# A Minibinder on the Sheet Edge of an Acyl-CoA Thioesterase

The surface this minibinder covers is the exposed edge of a β-sheet, together with the helix and loops beside it, on an acyl-CoA thioesterase from Alphaproteobacteria. The 94-residue binder lays its fourth strand along that edge and brings two helices against the neighboring surface.

Target sequence: MPTPAQTSPRPEIPILEDYAHRVDRDIRFFDLDGVGHVNHAAVARYLEEGRLTYLDGINDPIKADPVFMLAHIAIDYLAQLHWPGTVTVGTRIARFGRSSVHWDQAVFHGGVCAAKARAVMVLADRTREASVPIPDHLRGQLTERGAGPRQQS

Starting binder: MDFPDLSDVPDDARLLSREPFPGDEDGDAYITTRAAERDGRTTLYKALTVGDRRRLLEEVSFPADDPSQRFHMASGIPDSVLEIAARDVRKLRR

Structure prediction before any mutation:
């Protein structure tokens, strides 16, 4: 009896239910590229809004010191997005490093995952140009935000 | 390091461009873009290069026949990634 193959032919195609933190954004006509599809840069901006709303009240991108700064992003474009419509951005933390947060995100349109992304943000001192270990209280806030609202015990 | 490094870039990735890192036009810091095709997809890898050192900044993957392909190729790296990369230029030189 073979163990069911844990092959991942694209088993990492996210579904909306994988994400407790979600934000909706309208597709703007100005988001389109010259062939009428949503511009790659607009998708990256939707993803950024997912991370920023996740961090709201935890780490202010303008005022915080140390501040989480985007250090790397990888985006897989899976299906075209079309105007008009709404996207839903799912955002969760896949893991913490010592000074970093590793994000797992996806962009949904009509229940279809149109893009998936991995992002790394590093907690850094604005003035010393150095990464800073993530304090336990920030780890706790980030973890709680990803657990979603508690509606039952 | 908490960053992905260039060990994740396929050996057969083809160099598409090499541009001076913004603000370092007289130095040895560059942004390189490489491409690989696998399983019907194109992946672009954009990296900071300082001398012999490299840091992976951005990856984008799309179907190889994507009609928007040229817009993916032309996109710039997010400003916040460039900001932290600028700090890395000094570290990589030390």
């Amino acid at each position: 009896m073979p163990t069911p193959a844990q092959t991942s032919p694209r088993p990492e195609i996210p579904i909306l239910e994988d994400y407790a933190h979600r934000v909706d954004r309208d597709i703007r006509f100005f988001d389109l590229d010259g062939v009428g599809h949503v511009n790659h840069a607009a998708v990256a901006r939707y993803l950024e809004e997912g991370r920023l709303t996740y961090l709201d009240g935890i780490n202010d991108p303008i005022k915080a010191d140390p501040v989480f700064m985007l250090a790397h992003i990888a985006i897989d474009y899976l299906a075209q997005l079309h105007w008009p419509g709404t996207v839903t951005v799912g955002t969760r933390i896949a893991r913490f490093g010592r000074s970093s947060v590793h994000w797992d995100q996806a962009v949904f349109h009509g229940g279809v995952c149109a893009a998936k992304a991995r992002a790394v943000m590093v907690l850094a001192d604005r003035t010393r140009e150095a990464s800073v270990p993530i304090p336990d209280h920030l780890r706790g806030q980030l973890t709680e935000r990803g657990a979603g609202p508690r509606q039952q015990s | 390091m908490d960053f992905p490094d260039l060990s994740d870039v396929p050996d057969d990735a083809r160099l598409l461009s090499r541009e001076p890192f913004p603000g370092d036009e007289d130095g040895d810091a560059y942004i390189t873009t490489r491409a690989a095709e696998r399983d019907g997809r194109t992946t672009l890898y954009k990296a900071l290069t300082v001398g012999d050192r490299r840091r992976l900044l951005e990856e984008v993957s799309f179907p190889a026949d994507d009609p928007s392909q040229r817009f993916h190729m032309a996109s710039g790296i997010p400003d916040s990634v460039l900001e932290i990369a600028a700090r890395d230029v000094r570290k990589l030189r030390r």

All structures and binding outcomes here are computed predictions, and none has been measured. Each candidate is made from the running best, initially the starting binder, and compared with it.

## 1. Arg87Val

What happens when Arg87Val shortens a side chain in the binder's second helix? Predicted binding is essentially unchanged. The arginine lies against target Met69 and Glu129 and hydrogen-bonds to the backbone of Asp125 and Arg126. Valine only grazes target Arg128 and Glu129, and binder Glu83 loses touch with Met69. Those hydrogen bonds seem dispensable, but with no gain, the arginine stays.

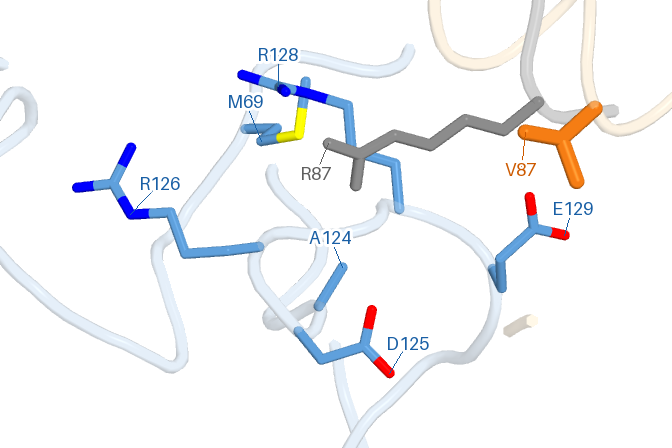
Arg87Val near target Met69, Asp125, Arg126 and Glu129, with the old side chain gray, the new one orange and target residues blue. These views use one predicted model apiece and draw its polar contacts as dashes; only those that persist from model to model count as bonds in the text.

## 2. Phe62His

Does a more polar ring matter on the fourth strand, as in Phe62His? The calculation has no real preference. Either ring makes only glancing contact with target Tyr77, which suggests there is little packing to gain or lose in the exchange.

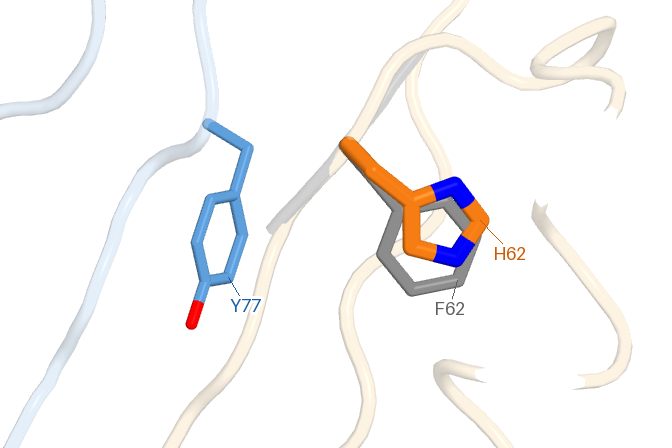
Phe62His beside target Tyr77.

## 3. Glu59Tyr

How does Glu59Tyr fare in the middle of that strand? It underperforms badly in silico. The glutamate pairs its backbone with target Ile73 and Ile75, rests against Ala74, hydrogen-bonds to His72 and forms a salt bridge with Arg118. With tyrosine, the complex cannot be modelled reliably. A bulky, neutral ring presumably cannot replace a carboxylate between those polar partners.

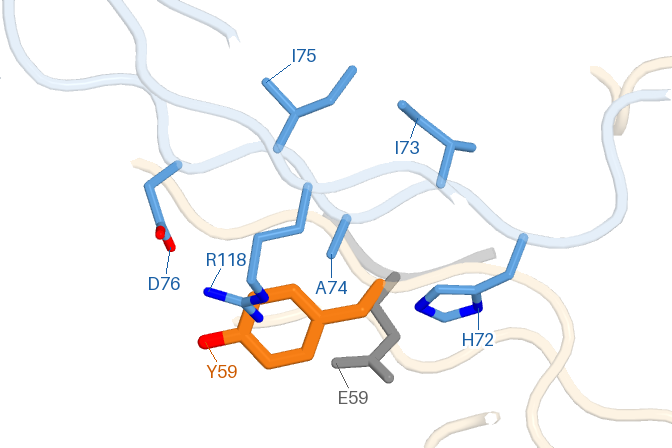
Glu59Tyr with target His72 through Asp76 and Arg118.

## 4. Pro78Phe

What does Pro78Phe do in the loop between the binder's helices? It leaves predicted binding about where it was. Proline touches target Leu70, whereas phenylalanine reaches Ala44 and Ile73. One hydrophobic contact appears to be traded for another of similar worth.

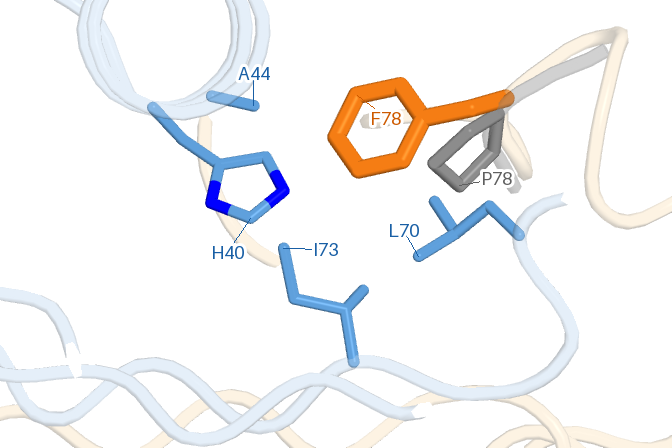
Pro78Phe among target His40, Ala44, Leu70 and Ile73.

## 5. Arg41Asp

And if Arg41Asp reverses a charge on the third strand? The calculation strongly disfavors it. Arginine donates a hydrogen bond to the backbone of target Tyr77, which an aspartate side chain cannot do. No dependable bound arrangement emerges, so the lost bond and the new negative charge are both possible causes.

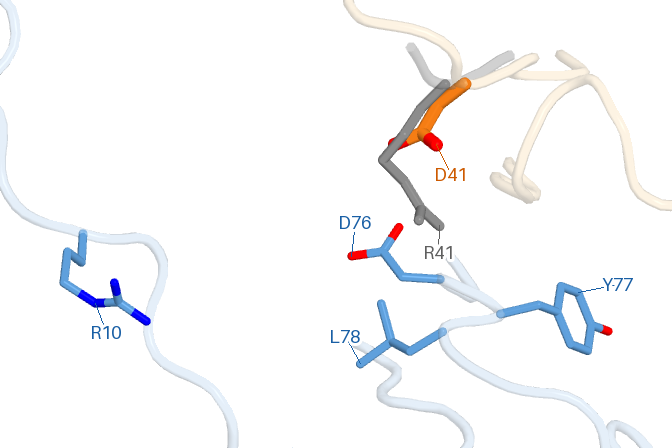
Arg41Asp near target Arg10, Asp76, Tyr77 and Leu78.

## 6. Ser80Lys

What comes of adding a charge to the second helix with Ser80Lys? The candidate ties with the running best in silico. Serine just brushes target Leu70, while lysine extends to form a salt bridge with Glu48. An exposed ion pair often does little more than repay the cost of shedding water and ordering a flexible side chain, which may be the case here.

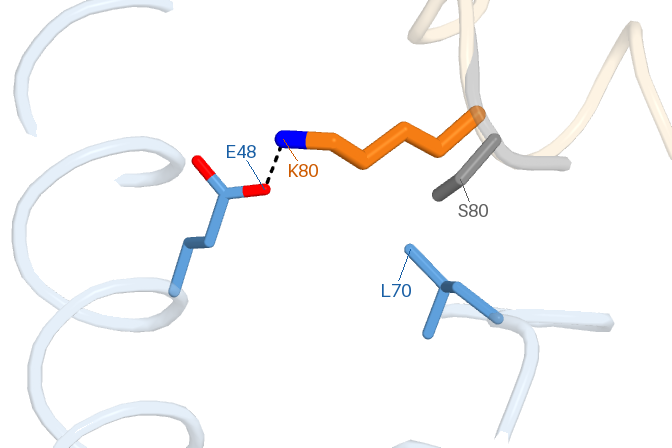
Ser80Lys with target Glu48 and Leu70.

## 7. Arg41Gln

Can a neutral amide serve on the third strand, as in Arg41Gln? Predicted binding is sharply reduced, and the binder cannot be placed on the target with any certainty. Since glutamine fares poorly too, aspartate's negative charge is unlikely to be the whole story. The position probably needs arginine's reach to the backbone of target Tyr77, its positive charge, or both.

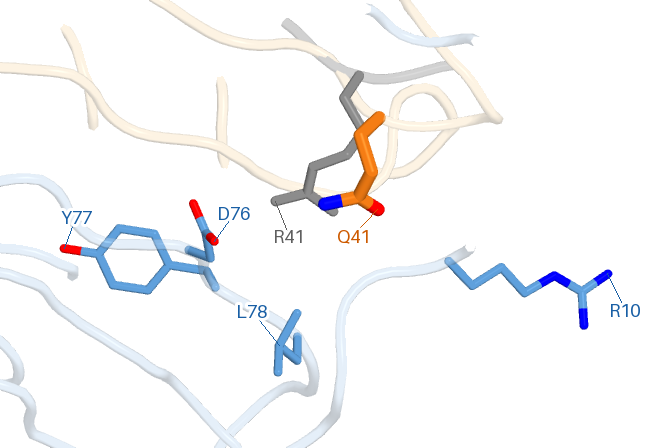
Arg41Gln near target Arg10, Asp76, Tyr77 and Leu78.

## 8. Phe71Gly

What follows when Phe71Gly strips a ring from the first helix? Predicted binding holds roughly steady. The ring's packing against target Asp33 and Gly34 disappears, as do the hydrogen bonds from binder Ser68 to target Asp33 and His37. The glycine backbone bonds to target His40 instead. Either that compensates, or this target loop contributes little.

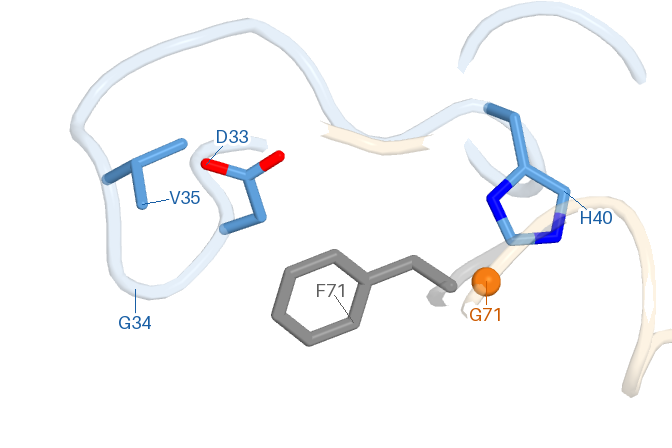
Phe71Gly with target Asp33, Gly34, Val35 and His40.

## 9. Ile84Phe

Is there room in the second helix for Ile84Phe? This candidate outperforms the starting binder in silico and becomes the running best. Phenylalanine keeps isoleucine's contacts with target Met69 and Ala71 and also reaches Val122, while binder Pro67 gains a contact with target His37. The small side chain of Ala71 plausibly leaves a hydrophobic hollow on the sheet that the ring fills more completely.

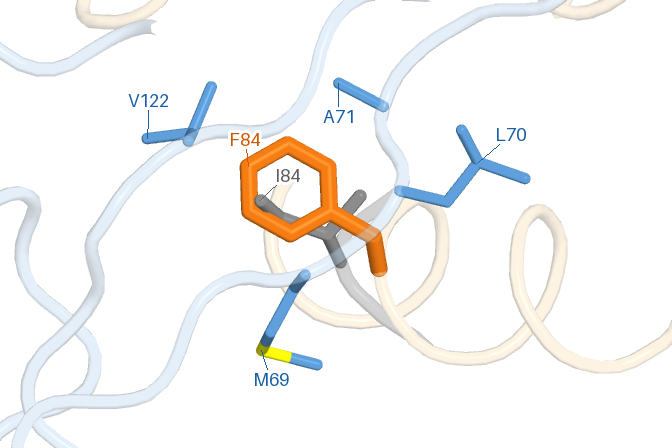
Ile84Phe against target Met69, Leu70, Ala71 and Val122.

## 10. Arg87Ile

With Phe84 carried forward, how does Arg87Ile behave one helical turn away? It is neither favored nor disfavored by the calculation. Isoleucine preserves the packing against target Met69 and Glu129 but gives up arginine's hydrogen bonds, now to the backbone of Asp125 and Glu129. As with valine, bonds to this target loop look optional.

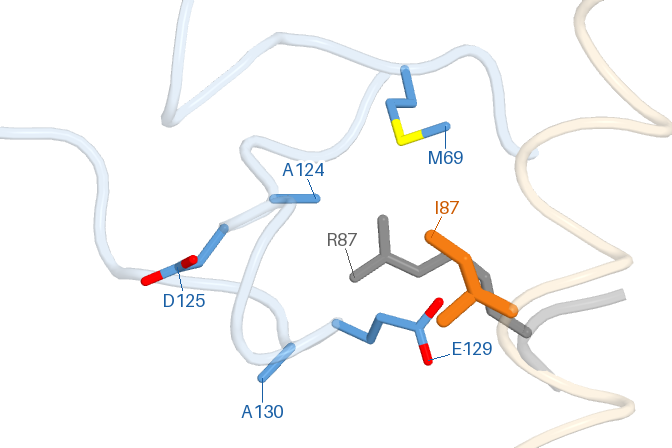
Arg87Ile near target Met69, Asp125 and Glu129.

## 11. Val60Ala

Does trimming the fourth strand with Val60Ala make a difference? Hardly any, in predicted binding. Valine sits against target Tyr77, whereas alanine only skims it and Ile75. Binder Pro67 parts from target His37 and binder Ser75 from His40, but binder Phe62 now meets His40. The neighbors seem able to rearrange around the smaller residue.

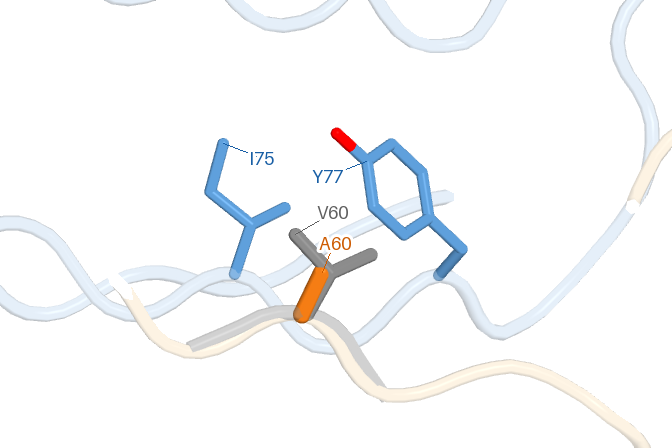
Val60Ala beside target Ile75 and Tyr77.

## 12. Ser75Lys

What about a longer side chain in the first helix, Ser75Lys? The calculation rates it level with the running best. Lysine gives up serine's hydrogen bond to target His40 but still lies against that residue and reaches Ala41, while binder Pro67 loses target His37. The added packing may offset the losses.

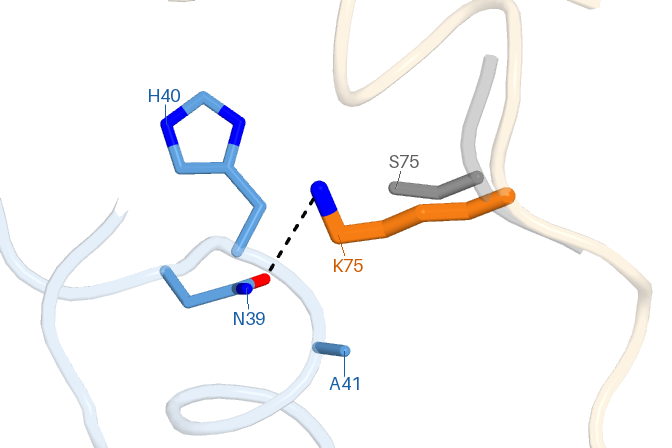
Ser75Lys with target Asn39, His40 and Ala41.

## 13. Ser80Tyr

How does the second helix take an aromatic ring, with Ser80Tyr? Predicted binding is reduced. Serine scarcely reaches target Glu48 and Leu70, and tyrosine settles against both, so the contacts alone do not explain the drop. Lysine is tolerated here, albeit before Phe84 is added, so perhaps a rigid ring is harder to accommodate than a flexible chain that complements Glu48.

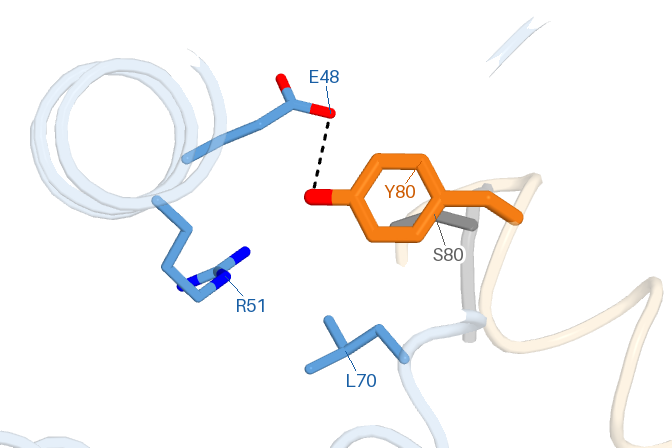
Ser80Tyr near target Glu48, Arg51 and Leu70.

## 14. Lys46Gly

What does removing a third-strand side chain with Lys46Gly do? Predicted binding is improved, and Lys46Gly/Ile84Phe becomes the running best. Neither lysine nor glycine makes lasting contact with the target. Elsewhere, binder Glu58 gains a hydrogen bond to target His40 and binder Val60 comes against the same residue, while binder Ser75 loses its bond to it. The effect is presumably indirect, perhaps through a shift in how the binder's sheet sits.

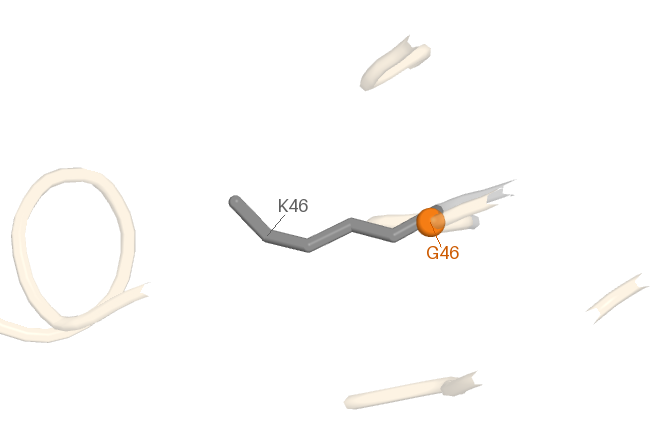
Lys46Gly, with no target residue close enough to be drawn.

## 15. Leu57Val

Is Leu57Val, on the fourth strand, as mild as it looks? It underperforms the running best by a wide margin in silico. The backbone pairing with target Ile73 survives, but binder Leu56 leaves target His72. Binder Glu58 and Val60 also lose target His40, which the binder's own His72 now touches. Valine is shorter and branches closer to the backbone, so it may disturb the seating of the strand.

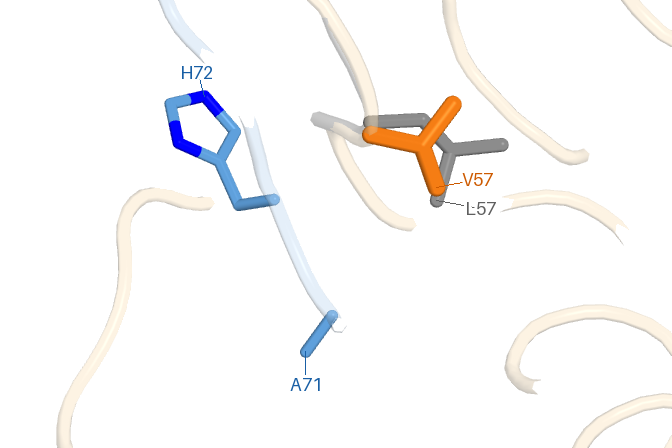
Leu57Val beside target Ala71 and His72.

## 16. Phe84Ile

With Gly46 in place, what if Phe84Ile restores the original residue? The reversal is heavily disfavored by the calculation. Isoleucine touches target Met69 and Leu70 but misses Ala71 and Val122. Binder Leu6 replaces Pro4 against target His72, and binder Ser68 switches from target Asp33 and His37 to Gln80. The ring is thus preferred with or without Gly46, supporting the idea that it fills this patch better.

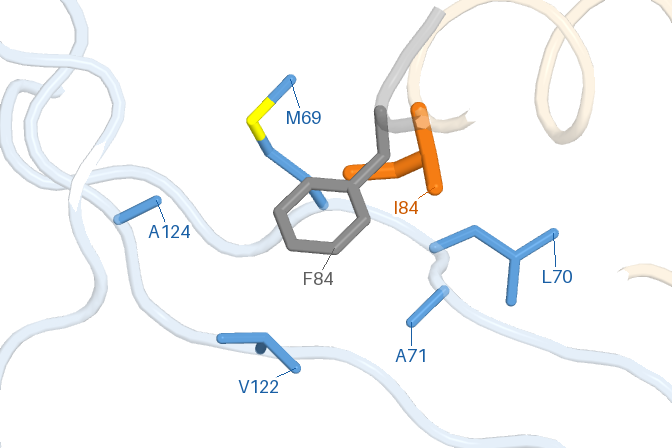
Phe84Ile against target Met69, Leu70, Ala71 and Val122.

## 17. Val81Phe

Would another ring suit the second helix, through Val81Phe? Predicted binding falls steeply. Valine touches target Leu70, while phenylalanine spreads from Leu70 through Ile73, and the salt bridge between binder Glu59 and target Arg118 is lost. The ring may crowd the sheet edge where the strands pair, costing more than its extra contact returns.

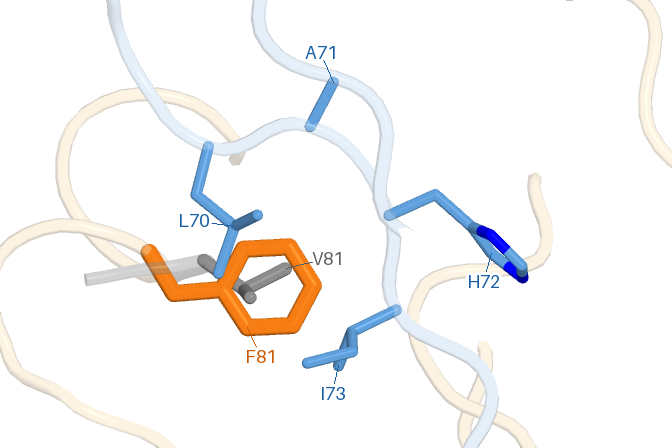
Val81Phe along target Leu70, Ala71, His72 and Ile73.

## 18. Glu83Leu

What is the effect of exchanging charge for hydrocarbon in the same helix, with Glu83Leu? The candidate greatly underperforms in silico. Glutamate rests against target Met69, whereas leucine makes only faint contact with Arg128. Binder Pro4, Glu58 and Glu59 lose their respective links to target His72, His40 and Arg118, although binder His72 gains a bond to His40. These distant losses may account for the result, but how the substitution causes them is unclear.

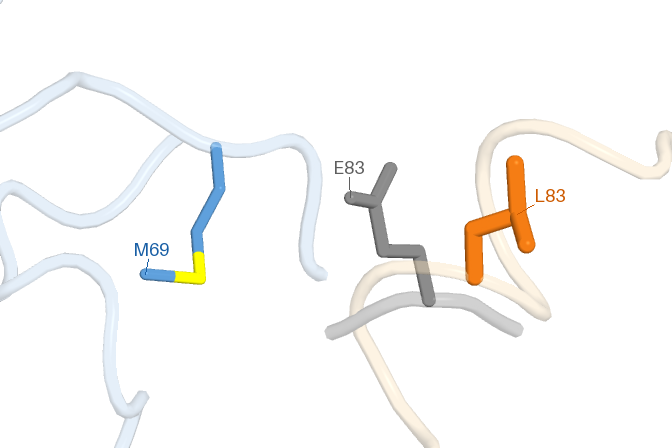
Glu83Leu beside target Met69.

## What the target wants from a binder

The overall best design is Lys46Gly/Ile84Phe, which far outperforms the starting binder in silico and has a confidently predicted interface.

Final binder: MDFPDLSDVPDDARLLSREPFPGDEDGDAYITTRAAERDGRTTLYGALTVGDRRRLLEEVSFPADDPSQRFHMASGIPDSVLEFAARDVRKLRR

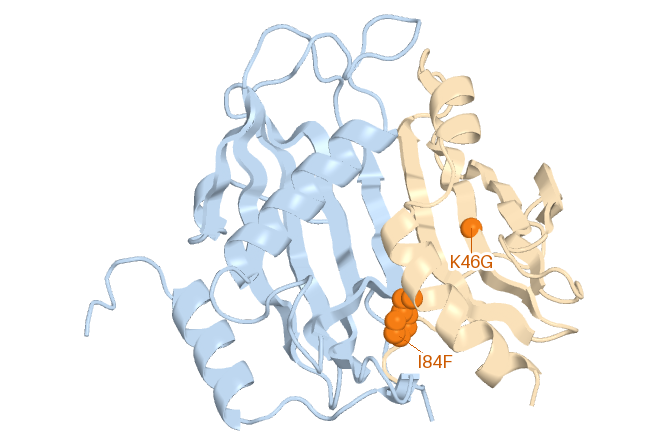
The whole final complex, with the target pale blue, the binder pale orange and the substitutions Lys46Gly/Ile84Phe as orange spheres.

The predictions favor a binder strand paired with the backbone of target Ile73, Ile75 and Tyr77. Around that pairing, they favor glutamate at binder position 59 for target His72 and Arg118, arginine at 41 to reach the Tyr77 backbone, and leucine over valine at 57. Glycine at 46 helps, apparently indirectly. In the second helix, they prefer an aromatic ring at 84 over target Met69, Ala71 and Val122, with a compact valine at 81 and glutamate at 83.

Binder positions 60, 62, 71, 75, 78 and 87 tolerate the substitutions tried, without predicted gain. The calculations argue against large rings at 59, 80 and 81, shorter side chains lacking a positive charge at 41, and leucine at 83. Added bulk is favored where it fills the target's hydrophobic patch and leaves the polar contacts along the paired strand intact.